# Mutating a minibinder against Bermanella fructokinase

The target was fructokinase from Bermanella.

Target sequence: MQEQANYNEKRQFVRKTLYTQVTLFEQNSMTCLGLMADYSEGGLMLSSYQPLEIEKEYDVLMMDLPNNIGRKRIGHIKIKSVWCKQISNTQYGVGFMLISSDKSAQSMFASYDAEYYALLKKHPNESTDKFT

Starting binder sequence: MSREEKEILSMAAMEFLSKDIDLSRESFRELFGYVNELNRSEESTLREAAEELKRFAEEIKRRQ

Predicted complex (target, then binder):
């Protein structure tokens, strides 16, 4: 959200995979929206079970359980849907712009970054050198 | 249920997921589809919903 991903197309945001299951819930209803499939500096993609309206803002709880220790984390984010595409009979991909995040969510994203870059060192992706 | 109670139920479902890292995406969808139904119920207590969730989660795991 704060990243100015706009002054060079070669600076496009990098989609990062997750090694922890992260589930998103609408804050008011606690309706599960789905699983975070990937994320980037200014957004995220969700694997959802139904289509979501485009250009709608959501107040969302992110919940995860890191594998080794049953330490639950909850972060609060505000996101805005940008696109929605059906990707299977039962699954929709929904792209979101990240509007804001609380301290807990920022900490969670930082830990996901640490995991992603640690694994990237072990298994560098040649296509990533395309600035993506 | 209150928002806080719904949050507790959703966390309980996350605990079931964490115990089975091979749980399929289909089973995940079934589990949280059911959580969404339980969270819509105005007449269930948290205890009743948690018991139903446990039974449902055990059934999902048995079918895998």
């Amino acid at each position: 959200m704060q990243e100015q991903a706009n002054y060079n197309e070669k600076r496009q945001f990098v989609r990062k995979t997750l090694y922890t299951q992260v589930t998103l819930f609408e804050q008011n209803s606690m309706t599960c929206l789905g699983l975070m499939a990937d994320y980037s500096e200014g957004g995220l993609m969700l694997s959802s079970y139904q289509p979501l309206e485009i250009e709608k803002e959501y107040d969302v709880l992110m919940m995860d359980l890191p594998n080794n220790i049953g330490r639950k984390r909850i972060g609060h984010i505000k996101i805005k849907s940008v696109w929605c595409k059906q990707i299977s009979n039962t699954q929709y991909g929904v792209g979101f712009m990240l509007i804001s995040s609380d301290k807990s969510a920022q900490s969670m994203f930082a830990s996901y970054d640490a995991e992603y870059y640690a694994l990237l060192k072990k298994h560098p992706n040649e296509s990533t050198d395309k600035f993506t | 249920m209150s928002r806080e109670e719904k949050e507790i139920l959703s966390m309980a479902a996350m605990e079931f997921l964490s115990k089975d890292i091979d749980l399929s995406r289909e089973s995940f969808r079934e589990l949280f589809g059911y959580v969404n139904e339980l969270n819509r119920s105005e007449e269930s207590t948290l205890r009743e919903a948690a018991e139903e969730l446990k039974r449902f989660a055990e059934e999902i795991k048995r079918r895998q």

All structures and binding effects described here were computed, not measured.

## R29->L

The predicted call on R29->L was enhanced binding. In the binder's second helix, arginine had rested against target Y49 and T90 and hydrogen-bonded to the T90 backbone. Leucine gave up T90 but lay against target L35, S47, S48, Y49 and Q91, suggesting that a compact nonpolar side chain suited this patch better than a long, charged one. This variant became the reference, the design on which further mutations were made and judged.

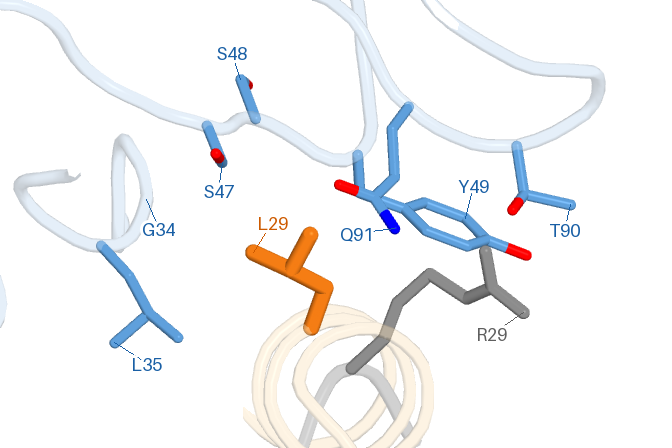
R29->L beside target L35, S47, S48, Y49, T90 and Q91, with the old side chain gray, the new one orange and target residues blue. These views use one predicted model apiece and draw its polar contacts as dashes; the discussion ignores those that don't recur across predictions.

## R3->Y, S18->Q and G33->A

Set against the reference, the variant with R3->Y, S18->Q and G33->A was far superior in predicted binding. In the binder's first helix, Y3 kept arginine's hydrogen bond to the target Q27 backbone and added packing against target Q27, N28 and M30. Binder S18 had only grazed target L65, whereas the longer glutamine hydrogen-bonded to its backbone. In the second helix, A33 reached target Y49 where glycine had made no lasting contact.

Each mutation added something plausible, but none was tested alone. All three were carried forward.

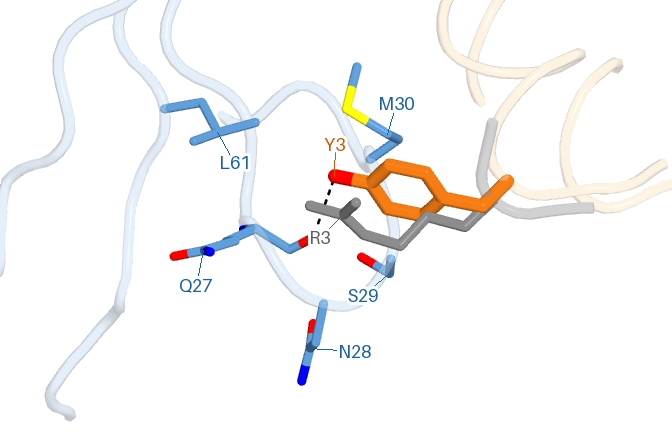
R3->Y with target Q27, N28 and M30.

## E26->D

E26->D left the binder's predicted hold looser than that of the reference. Glutamate in the second helix had both leaned on and hydrogen-bonded to target T90. Aspartate, one carbon shorter, bonded to target T90 and Q91 but lost the packing, which the added polar contact may not have repaid. Glutamate was kept.

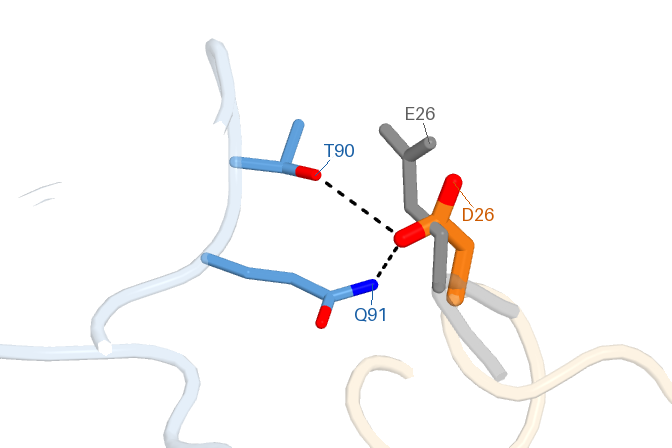
E26->D with target T90 and Q91.

## F32->M

After F32->M, predicted affinity was far lower. The ring of binder F32, in the second helix, had sat against target T23, F25 and C32. With methionine, the binder could not be placed reliably. Both residues are hydrophobic, so the site probably depended on the flat, rigid shape of phenylalanine. The reference stood.

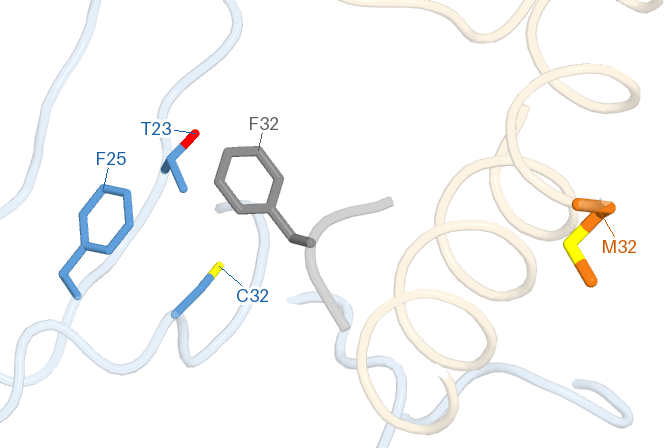
F32->M laid onto the earlier design's pose, with target T23, F25 and C32.

## S10->V, R25->I and L29->T

The expected effect of S10->V, R25->I and L29->T together was much weaker binding. Binder S10 had touched target F25, binder R25 had touched target L35, and binder L29 had covered the patch around target L35 and Y49. The variant had no dependable pose and was dropped. All three new residues branch at the beta carbon, which tends to suit helices poorly, and threonine offers less nonpolar surface than leucine. Either factor could have contributed.

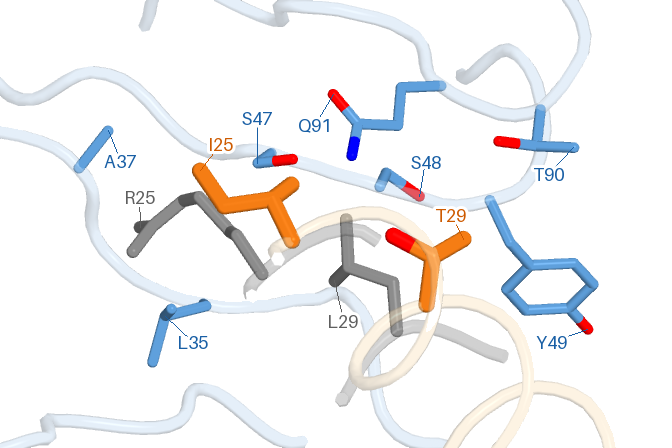
L29->T and R25->I with target L35, S47, Y49 and Q91.

## L29->R

L29->R was flagged for a large predicted loss of affinity. Restoring the starting arginine removed the leucine that had fitted against target G34, L35, S47, S48, Y49 and Q91, and no convincing complex emerged. This reversal supported the earlier preference for leucine, now in a different sequence background, and leucine stayed.

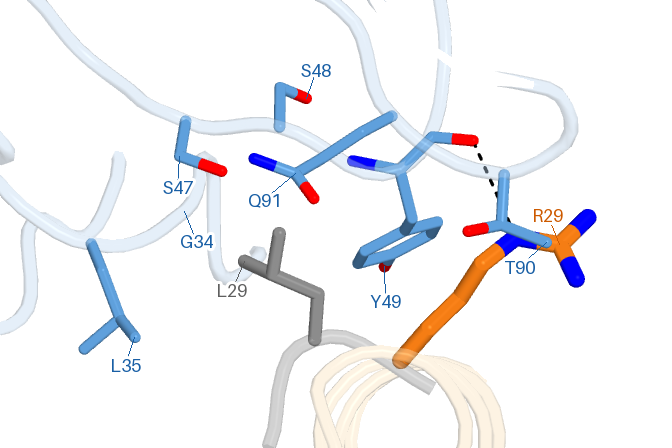
L29->R with target G34, L35, S47, S48, Y49 and Q91.

## S10->G, R25->L and F32->D

For S10->G, R25->L and F32->D, the prediction was sharply reduced binding. The original side chains had together contacted target T23, F25, C32 and L35; the placement of their replacements was uncertain. Putting a charged aspartate where an aromatic ring had packed was a likely cause, although glycine can also loosen a helix and the loss of arginine may have mattered. None was retained.

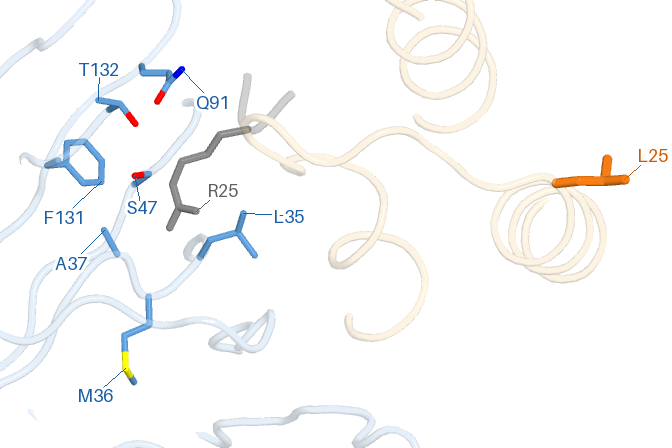
R25->L laid onto the earlier design's pose, with target L35, S47 and Q91.

## Q18->Y and E26->Y

Compared with the reference, the Q18->Y and E26->Y variant was far inferior in computed binding. Binder Q18 had hydrogen-bonded to the target L65 backbone, and binder E26 to target T90. Bulky tyrosines may have been unable to reproduce those bonds, but without a trustworthy pose this remained a guess. The pair was discarded.

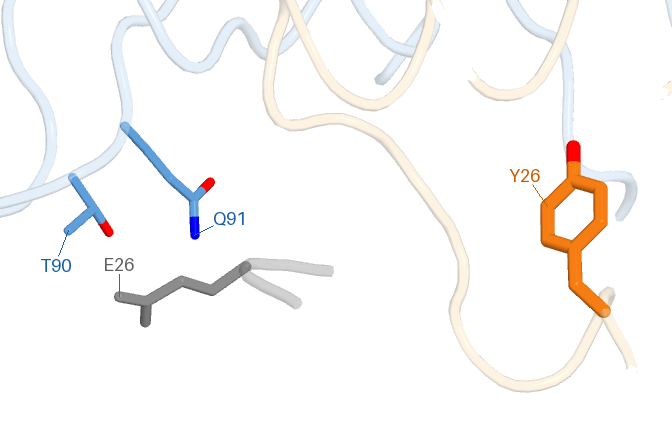
E26->Y laid onto the earlier design's pose, with target T90 and Q91.

## N36->R

N36->R left the modelled grip on the target much looser. Asparagine in the binder's second helix had nestled against target T31 and C32 and hydrogen-bonded to the C32 backbone. Arginine yielded no settled binding arrangement, perhaps because it was too long for such a close approach or because its positive charge was unwelcome. The reference was unchanged.

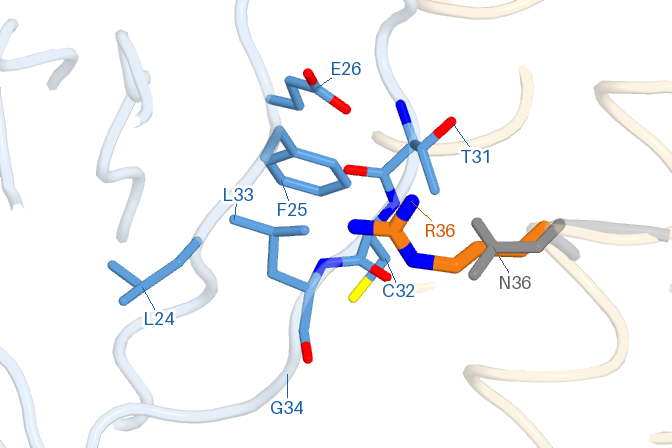
N36->R laid onto the earlier design's pose, with target F25, T31 and C32.

## F28->Q

After F28->Q, predicted affinity was higher. Phenylalanine in the second helix had touched target Q21 and L35, and glutamine kept only L35. Elsewhere, binder E7, L17 and F32 gained contacts with target M63, Q21 and L35, respectively, while binder Q18 and L29 lost packing against target L65 and G34. Removing the ring may have let the helices settle differently, a reason to look beyond the mutated residue. This variant became the reference.

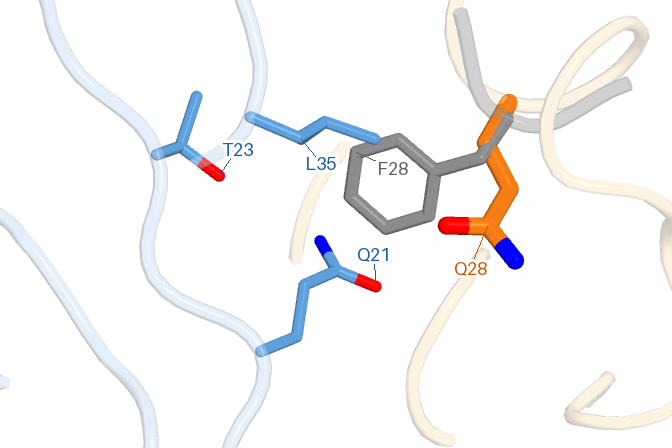
F28->Q with target Q21, T23 and L35.

## L17->A and F32->W

Binding was expected to become much weaker with L17->A and F32->W. Alanine in the first helix scarcely reached target Q21, which leucine had contacted. Tryptophan retained phenylalanine's contacts with target T23, F25 and C32 but lost L35. Binder E7 and E30 also lost target M63 and Y49, respectively, although binder Q18 regained packing against target L65. The larger ring may have shifted the interface, but its effect could not be separated from that of the alanine. Neither was kept.

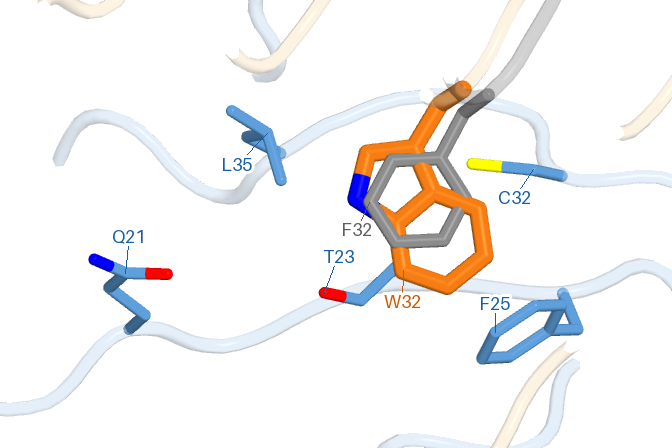
F32->W with target T23, F25, C32 and L35.

## N36->D and A50->L

N36->D with A50->L was flagged for a predicted gain in affinity. Aspartate, similar in size to asparagine, preserved the contact with target T31 and the hydrogen bond to the target C32 backbone. It traded packing against C32 for packing and a hydrogen bond with target Y49, which binder L29 and E30 stopped touching. At target L65, packing passed from binder M14 to binder Q18.

Position 50, in the binder's third helix, made no lasting target contact before or after. Aspartate therefore offered the more visible explanation, though leucine could have helped indirectly. Both entered the reference.

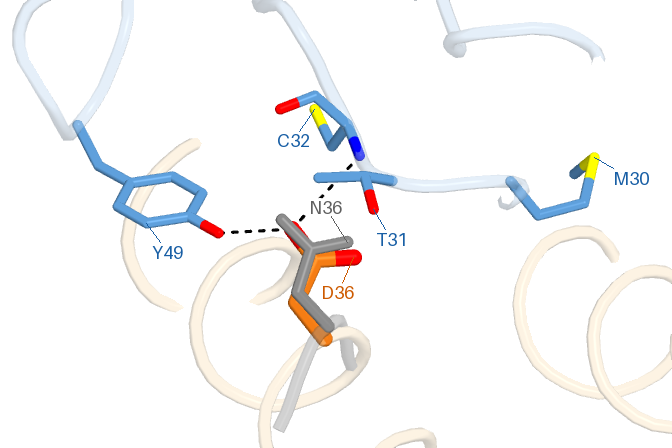
N36->D with target T31, C32 and Y49.

## L17->K, Q28->D and A33->G

The computed verdict on L17->K, Q28->D and A33->G was greatly reduced binding. The original residues had met target Q21, L35 and Y49, respectively, and the variant found no reliable position on the target. New charges at packing sites, or the loss of alanine's methyl group and helix-forming tendency, could have been responsible. The set was rejected.

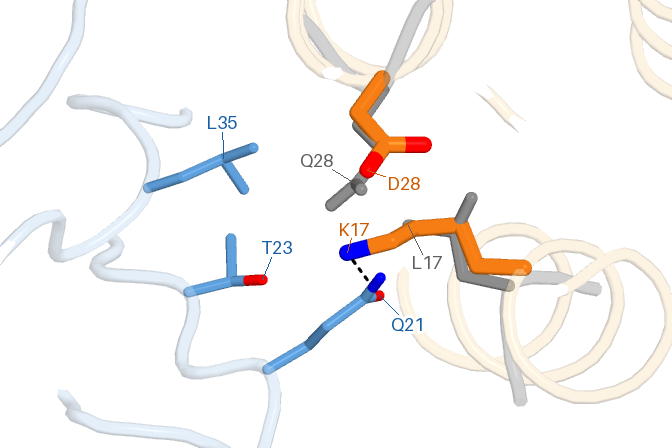
Q28->D and L17->K with target Q21, T23 and L35.

## K54->R

The K54->R variant was about level with the reference in predicted binding. Neither side chain made steady contact with the target from the binder's third helix, and both carry a positive charge, so the interface presumably had little to respond to. Lysine remained.

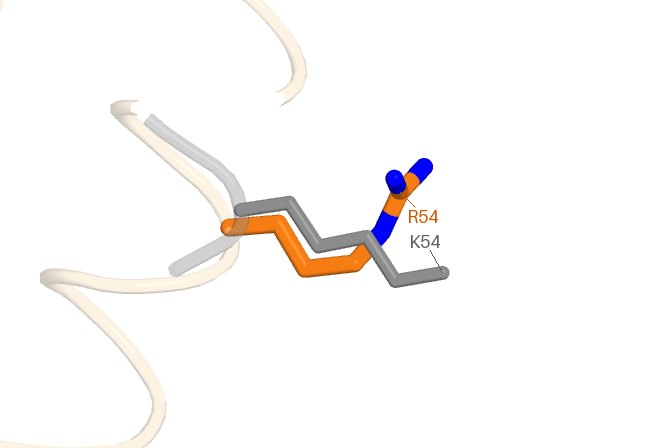
K54->R, with no target residue close enough to be drawn.

## Q18->M, Q28->R and F32->V

Q18->M, Q28->R and F32->V left the predicted hold far looser. No credible pose was obtained, so only the old contacts offered clues. Methionine could not donate glutamine's hydrogen bond to the target L65 backbone, arginine brought length and charge to a position beside target L35, and valine was probably too small to cover target T23, F25, C32 and L35. The reference stood.

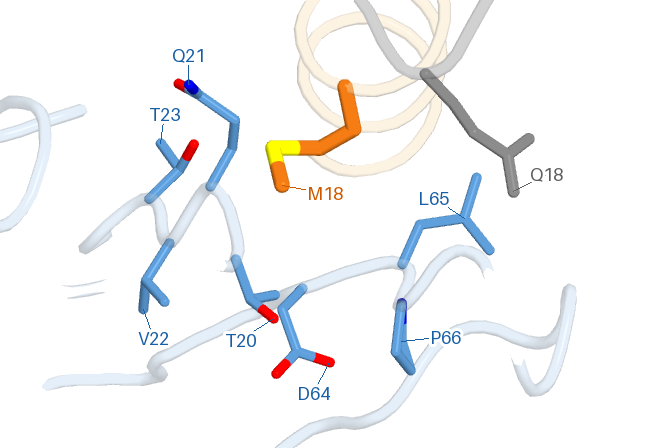
Q18->M with target Q21, D64, L65 and P66.

## L17->I and E26->D

After L17->I and E26->D, computed affinity was about the same. Isoleucine only brushed target Q21, where leucine had packed. Binder E26 now rested against target Q91, and aspartate kept that contact while adding hydrogen bonds to target T90 and Q91. Earlier, E26->D alone had cost packing and fared worse; the changed background or the accompanying isoleucine may explain the difference. Neither mutation was adopted.

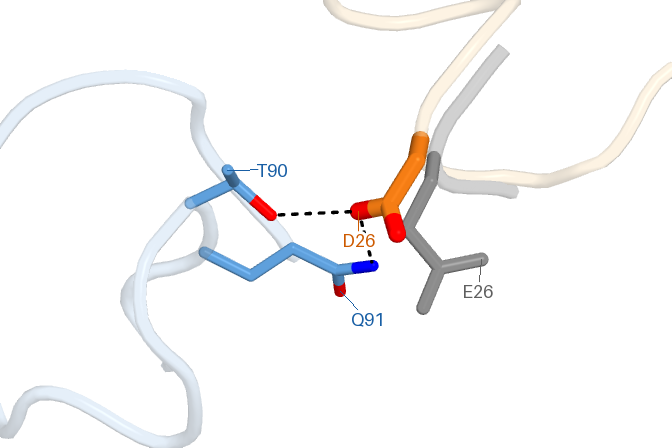
E26->D with target T90 and Q91.

## M11->V and D20->N

The expected effect of M11->V and D20->N was stronger binding. In the first helix, methionine had touched target L65 and K72, whereas valine touched target M63 and K72. Binder M14 regained packing against target L65 as binder Q18 lost it, so the smaller valine may have let its neighbours fit this largely nonpolar patch better. Binder position 20, in a loop, had no steady target contact in either form, but removing its charge could also have contributed. Both mutations were kept.

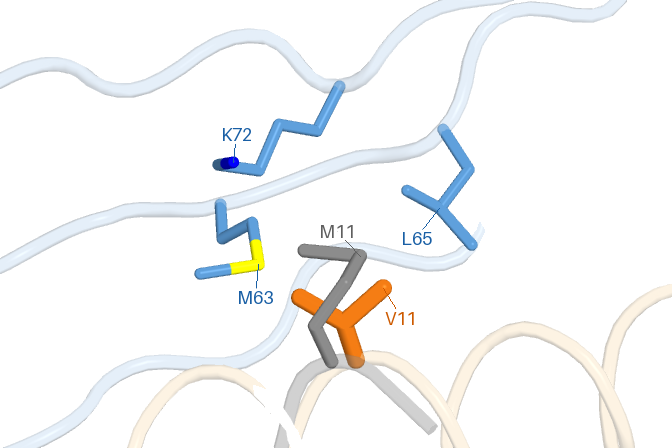
M11->V with target M63, L65 and K72.

## The resulting design

The best design carried R3->Y, M11->V, S18->Q, D20->N, F28->Q, R29->L, G33->A, N36->D and A50->L. Its predicted binding was far better than that of the starting design, and its interface was modelled with confidence.

Final binder sequence: MSYEEKEILSVAAMEFLQKNIDLSRESQLELFAYVDELNRSEESTLREALEELKRFAEEIKRRQ

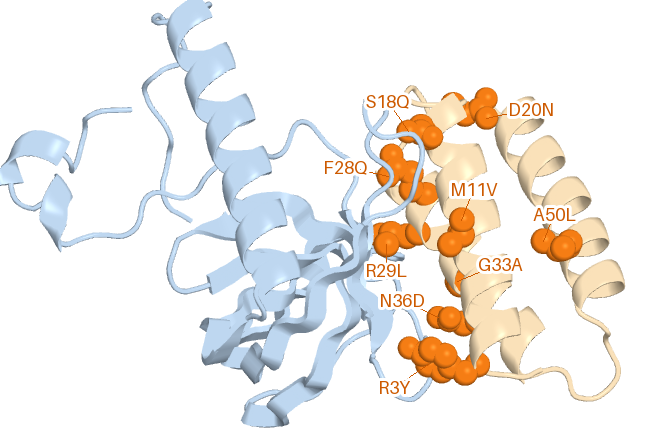
The whole final complex, with the target pale blue, the binder pale orange and side chains that differ from the start as orange spheres.

## What the predictions favored

The predictions favored a nonpolar centre on the binder's second helix: phenylalanine at 32 against target T23, F25, C32 and L35, and leucine at 29 against target L35, S47, S48 and Q91. Around it they favored polar residues, with glutamine preferred to phenylalanine at binder position 28, glutamate retained at 26 near target T90, and a short hydrogen-bonding side chain at 36 reaching target C32 and Y49.

On the first helix, binder V11 and M14 covered the region around target M63, while binder Y3 and Q18 bonded to the backbones of target Q27 and L65. Support for binder Y3, V11, Q18, A33 and D36 came only from combined mutations, and M14 was never varied.

The clearest things to avoid were arginine at binder position 29 or 36 and methionine at 32, each of which alone caused a large predicted loss. Tryptophan, valine and aspartate at 32 also fared badly, though alongside other mutations, so the predictions favored leaving that phenylalanine in place.